# Side-chain swaps in an antibody Fv against a Flavobacteriales DUF2007 protein

The starting antibody covered a helix bearing tyrosines and glutamates, the edge of a neighbouring strand, and a second helix running into an acidic loop. This surface belonged to a DUF2007 domain-containing protein from Flavobacteriales. All structures and outcomes here came from computer prediction, and none was tested experimentally.

Target sequence: MSELVILLQSSYLYEIEIAKSKLASRDIPSYVKNEFVNNVAVFPMSQNYVLVVSENDLEEAKKILEEDDSVDESEML

Starting Fv: VH: QVQLLQSGAELVRPGASVTLSCKASGYTFAKYAIHWVKQTPVRGLDWIGAFLALEGNSASNQKVKGRAILTADKSSSTAYMELRSLTSEDSAVYYCTRPVNIFSIGVWGTGTTVTVSS VL: DVLMTQTPLSLPVSLGGQASISCRSSQSLVQKTLNPPLEWYLQKPGQSPKLLIYKVSNRFSGVPDRFSGSGSGTDFTLKISRVETEDLGVYYCFQGLHPPRTFGGGTKLEIK

Folding the sequences together gives this model.
């Protein structure tokens, strides 16, 4: 059983959403920690969001998040 | 190629509002955030905020809380920033940007000069 | 807010010479898993800023190898070898780790 490890921590939910979408498109599962607690917050901008992945996926996930996005993949079709 | 074409110069009165536009091309608009950055000679570059059209989420600098409203129209690939309750300190060049990774500012638009008449 | 302090404010250089610009952050930009989101931009006269370096040391597409970035923690440097007239303008550093995102105050590169 692989442990979940922190990949990304951010005060901005949109960054977590982008990261999760990029990982999902490459078939890497990821999870937002404290999502239930965040849903009850009055001021989400003061929240810290944590995105976790399996320790087995960490190195690949890191590479995916740090890829240069200057060229949209849709342009390659 | 990513291109961000911004609306033309604005001359506005104190207390009024203005809406700036940023037309994006060359990429899948909804997948990337659009950031807004203010430039003045005195203060240099100030980050205003970001909007992600895919999820409809925004973040903004607390210094502009409630005055800067960020939106987008996915069908026209256009991002908008509405600035409310303008003062002379809002006279600046405003840029939209599209990141090259999650944390970046990235590629900059053409800029829109806003002049708030005194 | 994280203060990004650039030195010098103005940097006169000879054509073909070298330039070195410092950027210091008031808080560490170290992340556990990802590279520091420290970037360098050039704004040439009359133009929008252009990305030169991201993730401390990675050159953006089309940026000549005479531009190099380095540093860690709170201390970062942009170096320009063999300065050309196309390099003139104002250089800004940027940090994307700590809310809100902040820029340095700029360094104007000019020919002696």
């Amino acid at each position: 059983m692989s442990e979940l490890v922190i990949l990304l921590q951010s005060s901005y939910l949109y960054e977590i959403e982008i990261a999760k979408s990029k990982l999902a498109s490459r078939d890497i599962p990821s999870y937002v920690k404290n999502e239930f607690v965040n849903n009850v917050a009055v001021f989400p901008m003061s929240q810290n969001y944590v995105l976790v992945v399996s320790e087995n996926d960490l190195e690949e996930a890191k590479k995916i998040l740090e890829e240069d996005d200057s060229v949209d993949e849709s342009e390659m079709l | 190629q990513v291109q961000l074409l911004q609306s033309g110069a604005e001359l506005v009165r104190p207390g009024a509002s203005v809406t700036l536009s940023c037309k994006a091309s060359g990429y899948t608009f909804a997948k990337y955030a659009i950031h807004w950055v203010k430039q003045t000679p005195v203060r240099g570059l100030d980050w205003i905020g970001a909007f992600l059209a895919l999820e409809g989420n925004s973040a903004s600098n607390q210094k502009v809380k409630g005055r800067a409203i960020l939106t987008a129209d996915k069908s026209s690939s256009t991002a908008y920033m509405e600035l409310r309750s303008l003062t002379s300190e809002d006279s600046a060049v405003y840029y939209c940007t599209r990141p090259v990774n999650i944390f970046s500012i990235g590629v900059w638009g053409t800029g829109t000069t806003v002049t708030v008449s005194s | 807010d994280v203060l990004m302090t650039q030195t010098p404010l103005s940097l006169p250089v000879s054509l073909g010479g070298q330039a070195s610009i410092s950027c210091r952050s008031s808080q560490s930009l170290v992340q556990k898993t990802l590279n520091p989101p420290l970037e360098w931009y050039l704004q040439k006269p009359g133009q929008s800023p252009k990305l030169l370096i991201y993730k401390v040391s990675n050159r953006f597409s089309g940026v000549p190898d005479r531009f190099s970035g380095s540093g860690s923690g709170t201390d970062f440097t942009l170096k320009i070898s063999r300065v050309e007239t196309e390099d003139l303008g104002v250089y800004y550093c940027f940090q994307g780790l700590h809310p809100p995102r902040t820029f340095g105050g700029g360094t104007k590169l000019e020919i002696k």

Antibody residues carry H: or L: for the heavy or light chain and are numbered sequentially along each chain, not by an antibody scheme. Residues without a prefix belong to the target. Each design was made from, and compared with, the best one so far, called the template.

## The heavy-chain loops and their light-chain neighbours

Design 1 carried H:Y32R/H:E55I. In CDR-H1, H:Tyr32 had rested on Asp69, while H:Glu55 in CDR-H2 lay against the like-charged Glu17. The pair was predicted to be neutral, and the template stayed. The arginine formed a salt bridge with Asp69 and the isoleucine packed on Glu17, but H:Asn57 lost its hydrogen bond to Glu17, perhaps offsetting the improved charge pairing.

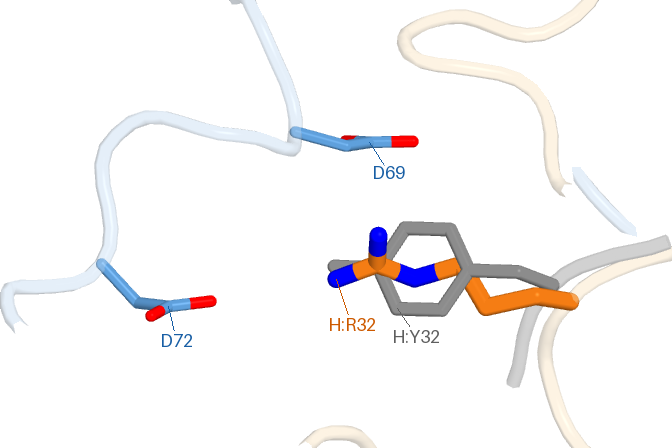
H:Y32R near Asp69 and Asp72, with the old side chain gray, the new one orange and target residues blue. Here and below, any dashes link polar atoms that lie close in one sampled model; some don't hold up in repeat predictions, and the text doesn't count them.

Design 2, H:S58D/L:L97T, changed a CDR-H2 serine and a CDR-L3 leucine, neither in steady contact with the target. The calculation disfavored it, and it was dropped. The new residues made no steady contact either, so the contacts did not explain the result.

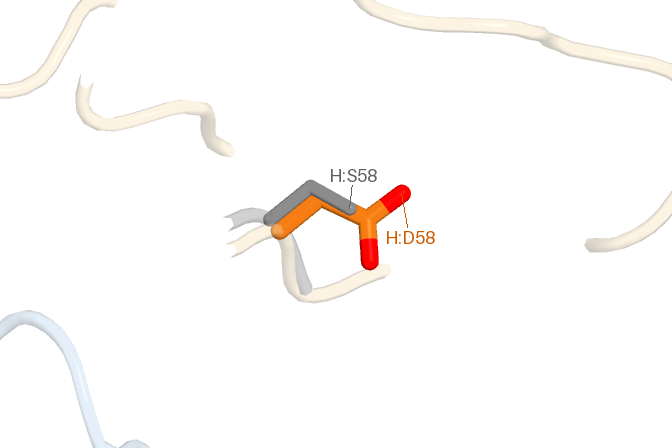
H:S58D, with the old binder laid onto the new pose and no target residue close enough to draw.

Design 3 introduced H:N101R/L:F60R. H:Asn101 in CDR-H3 had only grazed Leu65, Glu67 and Asp69, and L:Phe60 in CDR-L2 had packed on Ser70. These swaps were predicted to strengthen binding, and the design became the template. H:Arg101 formed a salt bridge with Glu66, whereas L:Arg60 just brushed Ser70. Further salt bridges joined H:Arg98 to Glu73 and L:Lys55 to Glu66, although H:Ile102 lost packing on Ile18, Ala19 and Leu65. Added positive charge probably suited this acidic stretch, but neither arginine was tested alone.

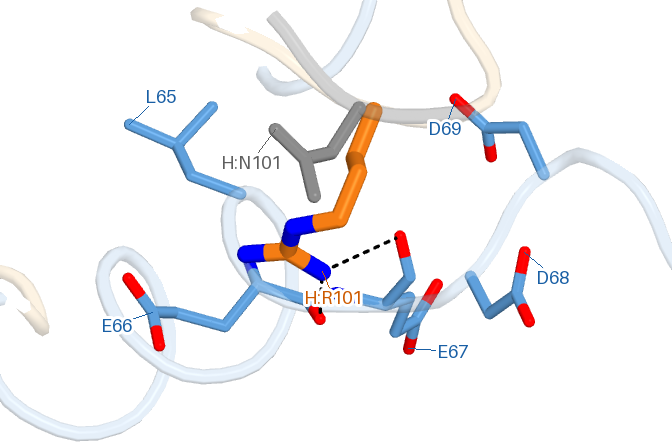
H:N101R beside the target stretch from Leu65 to Asp69.

Design 4 combined H:N57T/L:R101K. H:Asn57 had been lying on Leu13 and Tyr14, while L:Arg101 in CDR-L3 packed on Tyr12 and paired with Glu15. The calculation favored the combination, and both swaps were carried forward. The threonine kept the asparagine's contacts and added packing and a hydrogen bond at Glu17. The lysine preserved the Glu15 salt bridge. H:Ile102 left Glu15 and regained Ile18, Ala19 and Leu65, so the benefit may have come from a better overall fit against the helices.

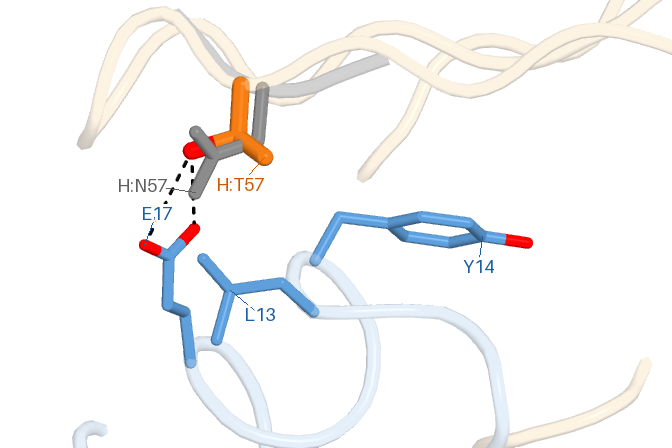
H:N57T with Leu13, Tyr14 and Glu17.

## CDR-L1 at the strand edge

Design 5 made the adjacent swaps L:K32Q/L:T33S. L:Lys32 had no steady partner, while L:Thr33 hydrogen-bonded to the Leu7 backbone and packed on Leu7 and Lys62. Predicted binding was essentially unchanged, so the template was retained. Serine reproduced the threonine's contacts, suggesting that the methyl group was dispensable. The glutamine skimmed Ile6 and Gln9, and L:Leu34 gained packing on Leu8.

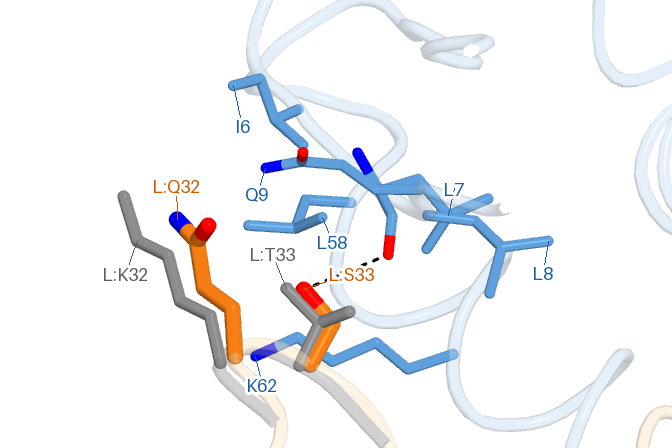
L:K32Q/L:T33S near Ile6, Leu7, Leu8, Gln9 and Lys62.

## CDR-H2 and CDR-H3 across the helices

Design 6 was H:E55N/H:I102R. H:Glu55 had sat against Glu17, and H:Ile102 in CDR-H3 against Ile18, Ala19 and Leu65. The swaps were predicted to weaken binding greatly and were discarded. The asparagine scarcely reached Glu17. The arginine kept the isoleucine's partners and added a hydrogen bond to the Leu65 backbone and a salt bridge with Asp69. However, H:Val100 lost its backbone hydrogen bond with Asp69, and H:Thr57 let go of Glu17. A long, charged side chain may have fitted this nonpolar patch poorly despite its new bonds.

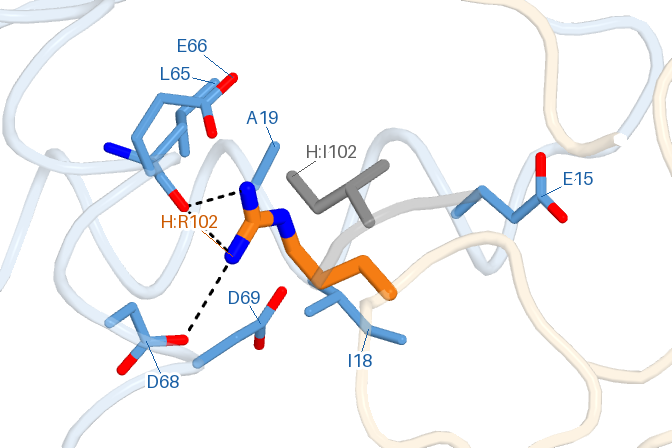
H:I102R among Ile18, Ala19, Leu65 and Asp69.

Design 7, H:A59L/H:I102V, enlarged the CDR-H2 alanine that touched Tyr12 and Tyr14 and shortened the isoleucine on Ile18, Ala19 and Leu65. It was strongly disfavored by the calculation and was not kept. The leucine touched only Tyr12, and nearby H:Thr57 lost its packing on Leu13 and Tyr14 and its Glu17 hydrogen bond. The valine contacted Leu8 and Ala19 but missed Ile18 and Leu65. Crowding at the tyrosines, underfilling between the helices, or both could have been responsible.

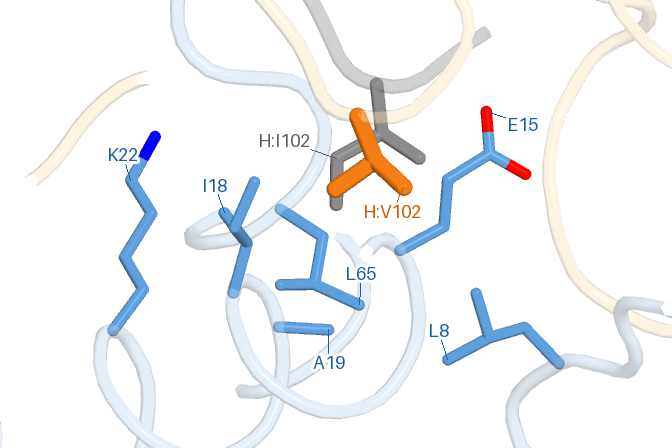
H:I102V with Leu8, Ile18, Ala19 and Leu65.

Design 8 paired H:A59P/H:R98E. H:Ala59 had packed on both tyrosines, and H:Arg98 in CDR-H3 had hydrogen-bonded to the Asp69 backbone. The predicted effect was severely deleterious, leaving the template in place. Proline, like leucine, kept only Tyr12, and the glutamate found no steady partner. The pose shifted, separating H:Tyr32 from Asp69, H:Leu52 from Ile18 and H:Glu55 from Glu17. The glutamate may have been repelled by the acidic loop, while proline may have distorted CDR-H2.

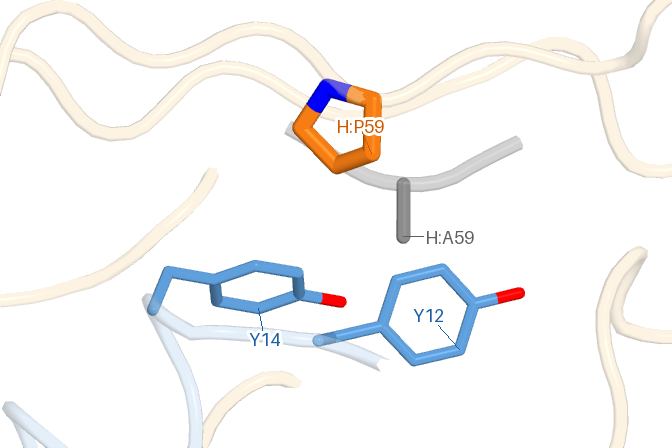
H:A59P beside Tyr12 and Tyr14.

Design 9 tested H:A50R/H:R98K, replacing the CDR-H2 alanine under Tyr14 and the arginine bonded to the Asp69 backbone. Binding was predicted to weaken sharply, and the design was set aside. The complex could not be modelled with confidence, so no new contacts could be assigned. Arginine may have been too bulky for the space under Tyr14, though lysine's failure to mimic H:Arg98 was also possible.

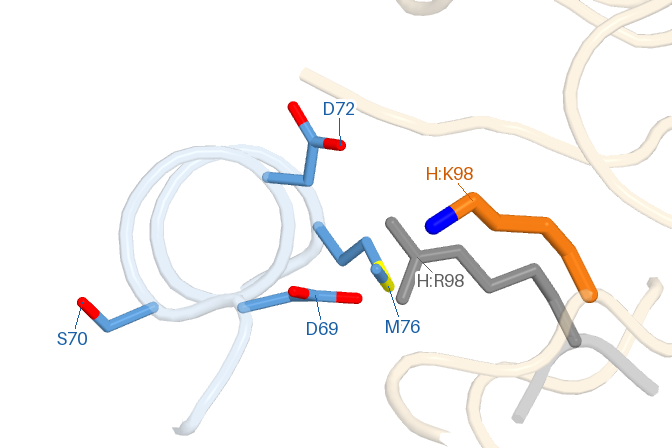
H:R98K with Asp69, Ser70, Asp72 and Met76.

## Contacts around Glu15, Glu17 and Glu66

Design 10, H:T57N/L:K55T, restored the original asparagine and altered CDR-L2. H:Thr57 had touched Leu13 and Tyr14 and hydrogen-bonded to Glu17, and L:Lys55 had paired with Glu66. The calculation showed no clear preference, and the template stood. The asparagine made the Glu17 hydrogen bond without the packing. L:Thr55 had no steady contact, and H:Arg101 also lost its Glu66 salt bridge. Neither those bridges nor threonine at H:57 therefore appeared essential.

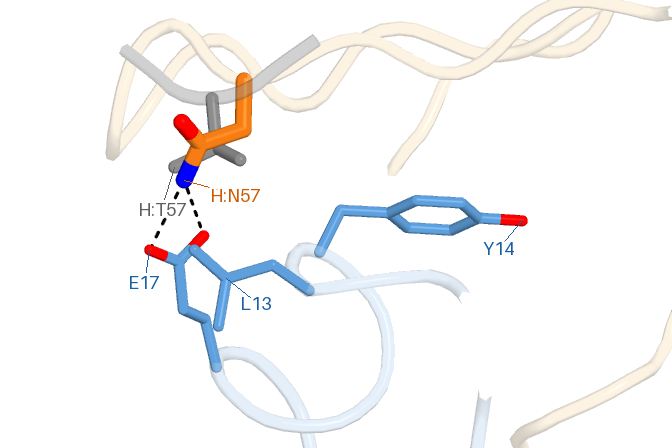
H:T57N near Leu13, Tyr14 and Glu17.

Design 11 carried H:F103H/L:G96K. H:Phe103 in CDR-H3 had packed on Leu8 and Glu15, and L:Gly96 in CDR-L3 had lightly touched Glu15. This pair was predicted to be deleterious and was rejected. The histidine kept Glu15 but lost Leu8, while the lysine only grazed Tyr12 and formed no salt bridge. L:Thr33 and H:Arg101 also lost their bonds to Leu7 and Glu66, respectively. A smaller, more polar ring may have covered Leu8 poorly, but the lysine could have contributed.

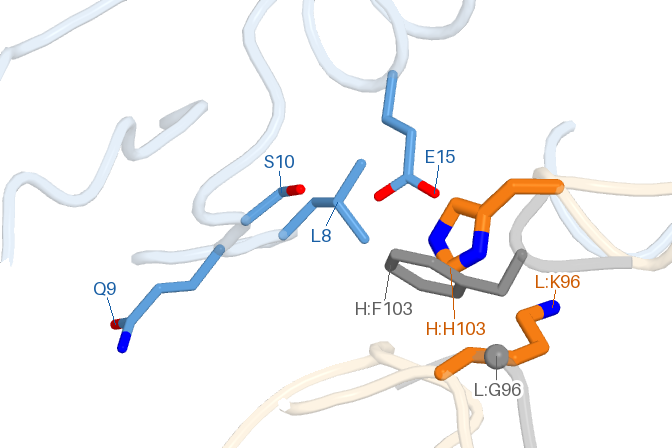
H:F103H/L:G96K near Leu8, Gln9, Ser10 and Glu15.

Design 12 made two CDR-L1 swaps, L:T33S/L:N35I. L:Thr33 had contacted Leu7 and Lys62, while L:Asn35 packed on Glu66 and hydrogen-bonded to it through both backbone and side chain. The outcome was computed to be neutral, and neither swap was adopted. Serine again stood in for threonine. The isoleucine kept the packing and backbone bond at Glu66, suggesting that the side-chain bond mattered little, or was offset by a new one from L:Tyr54 to Asp68.

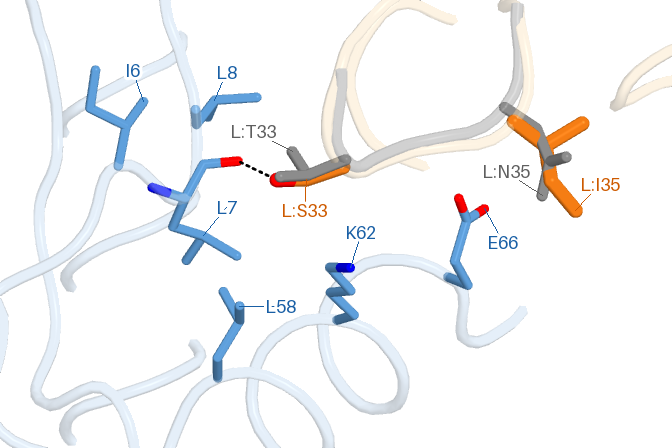
L:T33S/L:N35I with Leu7, Leu8, Lys62 and Glu66.

Design 13 was H:F103W/L:T33N, changing the ring on Leu8 and Glu15 and the threonine on Leu7 and Lys62. It left predicted binding about the same, and the template was kept. Tryptophan held Leu8 while H:Ile102 picked up Glu15. The asparagine hydrogen-bonded to the backbones of Ile6 and Leu7. Set beside the histidine design, this suggested that covering Leu8 mattered more than the exact ring used.

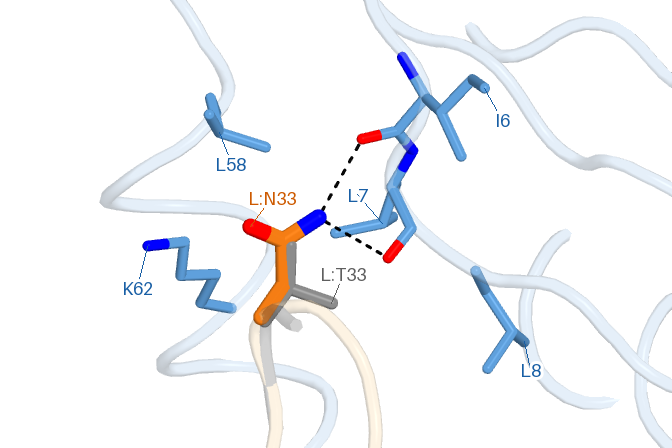
L:T33N near Ile6, Leu7, Leu8 and Lys62.

## The acidic loop and the strand edge

Design 14 introduced H:Y32L/L:G96E. In the template, H:Tyr32 packed on Asp69 and Asp72 and hydrogen-bonded to Asp72, and L:Gly96 lay just within reach of Glu15. The swaps were neither favored nor disfavored by the calculation and were not carried forward. The leucine kept only Asp69, and the glutamate sat near the like-charged Glu15. The pose shifted, and L:Lys101 gained hydrogen bonds to Tyr12 and Tyr14, possibly compensating.

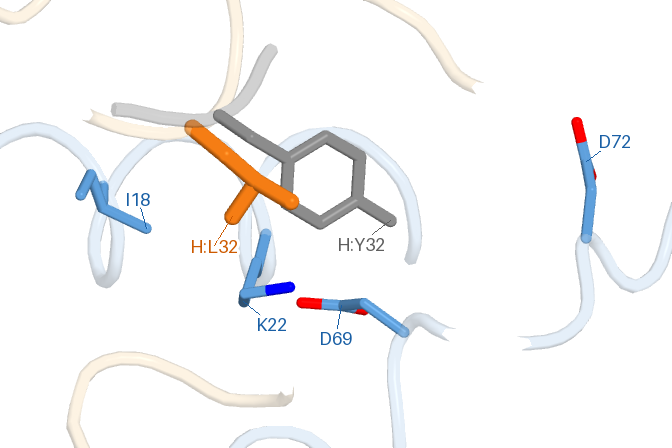
H:Y32L with Ile18, Lys22, Asp69 and Asp72.

Design 15 combined H:P99N/L:N35I. H:Pro99 in CDR-H3 had no steady target contact, whereas L:Asn35 was packed and hydrogen-bonded against Glu66. The combination was predicted to be beneficial and became the new template. The asparagine merely brushed Ile18 and Asp69, and the isoleucine had no steady partner. In a shifted pose, however, H:Arg98 formed a salt bridge with Asp69, and H:Arg101 gained a salt bridge with Asp68 and a backbone hydrogen bond to Asp69. H:Val100 lost its bond to Asp69, and L:Thr33 left Leu7. Since L:N35I had been neutral alongside L:T33S, the swap at H:99 may have helped by reshaping CDR-H3, although it was never isolated.

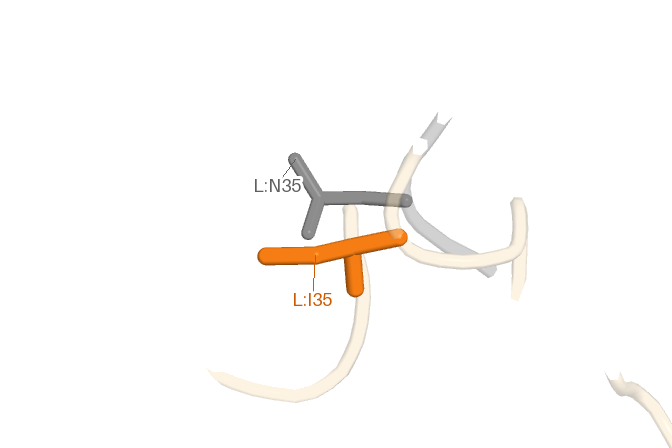
L:N35I, with the old binder laid onto the new pose and no target residue near enough to draw.

Design 16, H:N99S/L:T33R, replaced two lightly engaged residues: H:Asn99 near Ile18 and Asp69, and L:Thr33 near Ile6 and Gln9. It was predicted to weaken binding and was abandoned. The serine made no steady contact. The arginine hydrogen-bonded to the Ile6 backbone and packed on Leu7, Leu58 and Lys62. The pose moved, breaking the H:Arg98 salt bridge and H:Arg101 backbone bond to Asp69, and L:Leu34 left Leu8. The added CDR-L1 contacts apparently did not repay these losses.

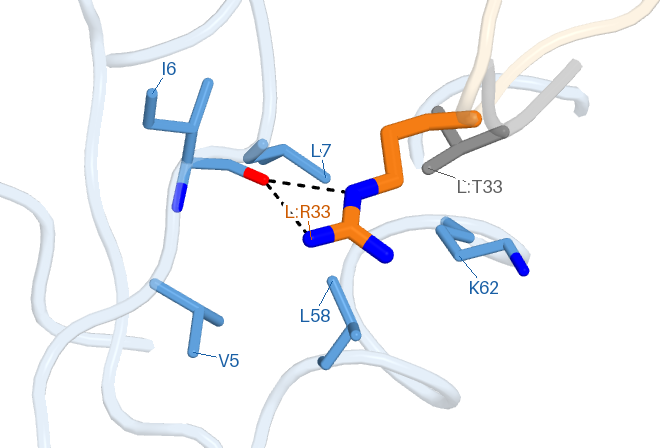
L:T33R with Ile6, Leu7, Leu58 and Lys62, the old binder laid onto the new pose.

## The helix face from Tyr12 to Ser21

Design 17 tested H:K31A/H:E55R. H:Lys31 in CDR-H1 had skimmed Ile18 and Ser21, and H:Glu55 still faced Glu17. The calculation found no appreciable change, so the template remained. The alanine made the same faint contacts, and the arginine formed a salt bridge with Glu17. Together with design 1, this suggested that charge at H:55 mattered little, perhaps because water screened it.

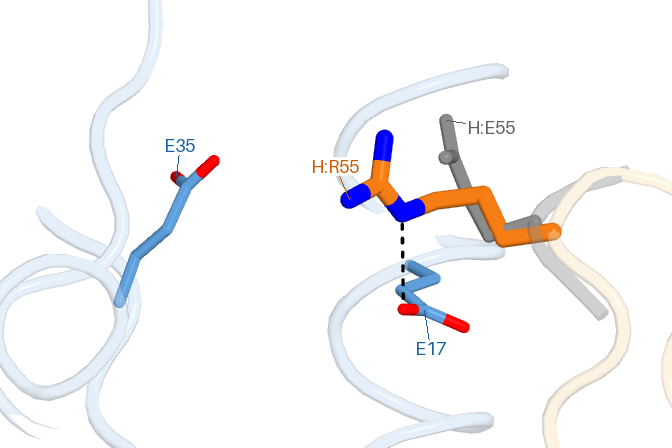
H:E55R with Glu17 and Glu35.

Design 18 placed tryptophans in CDR-H2 and CDR-L3 through H:L52W/L:P99W. H:Leu52 had packed on Tyr14, Glu17 and Ile18, and L:Pro99 on Ser11 and Tyr12. The calculation disfavored the pair, and it was dropped. H:Trp52 traded Tyr14 for Ser21, L:Trp99 traded Ser11 for Met45, and the pose shifted so that H:Ala59 lost Tyr12. One or both large rings probably disturbed the close fit around the tyrosines.

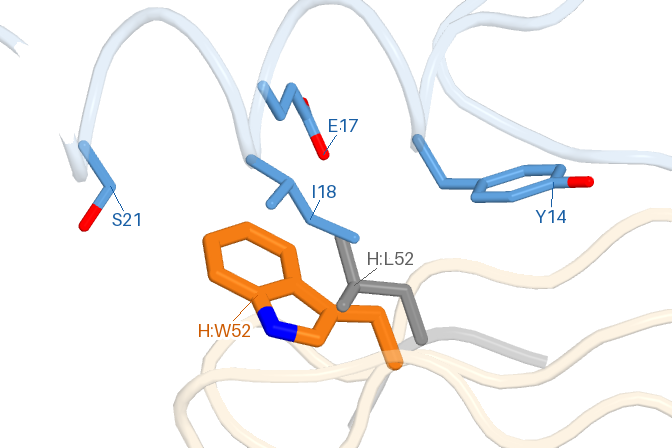
H:L52W with Tyr14, Glu17, Ile18 and Ser21.

## What this target wants from a binder

The best design overall was design 15, carrying H:N57T/H:P99N/H:N101R/L:N35I/L:F60R/L:R101K. It was predicted to bind far more strongly than the starting Fv, with a confidently modelled interface.

Final Fv: VH: QVQLLQSGAELVRPGASVTLSCKASGYTFAKYAIHWVKQTPVRGLDWIGAFLALEGTSASNQKVKGRAILTADKSSSTAYMELRSLTSEDSAVYYCTRNVRIFSIGVWGTGTTVTVSS VL: DVLMTQTPLSLPVSLGGQASISCRSSQSLVQKTLIPPLEWYLQKPGQSPKLLIYKVSNRRSGVPDRFSGSGSGTDFTLKISRVETEDLGVYYCFQGLHPPKTFGGGTKLEIK

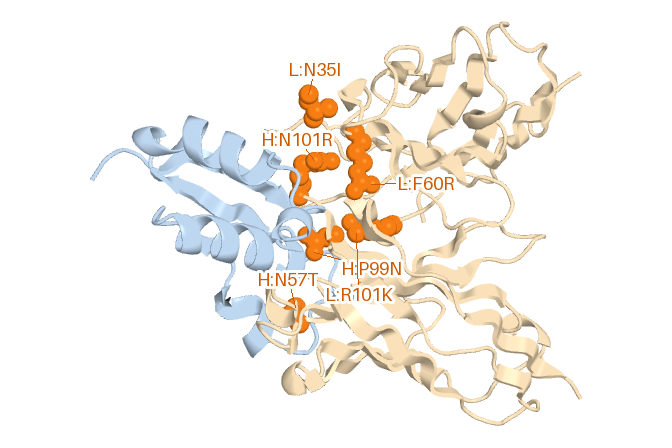
The final complex, with the target pale blue, the binder pale orange and side chains that differ from the start as orange spheres.

Because swaps came in pairs, preferences at single positions remained inferences. Around Tyr12 and Tyr14, the predictions favored a close-fitting cradle, with alanines at H:50 and H:59, leucine at H:52 and proline at L:99, supported by H:Ala33, H:His35 and H:Trp47. At its rim, H:Thr57 hydrogen-bonded to Glu17 and L:Lys101 paired with Glu15. They also favored isoleucine at H:102 against Ile18, Ala19 and Leu65, and a large nonpolar ring at H:103 over Leu8.

Along Glu66 to Ser70, the predictions favored positive charge: H:Arg98 paired with Asp69, and H:Arg101 and L:Arg60 with Asp68. Asparagine at H:99 appeared to support that arrangement. H:32 and H:55 tolerated varied chemistry, and L:33 accepted small polar residues.

The predictions disfavored designs that added bulk around the tyrosines, put proline at H:59, shortened or charged H:102, replaced H:Arg98 or loosened the hold on Asp69. An extra salt bridge was no guarantee of stronger predicted binding, especially when established contacts were lost.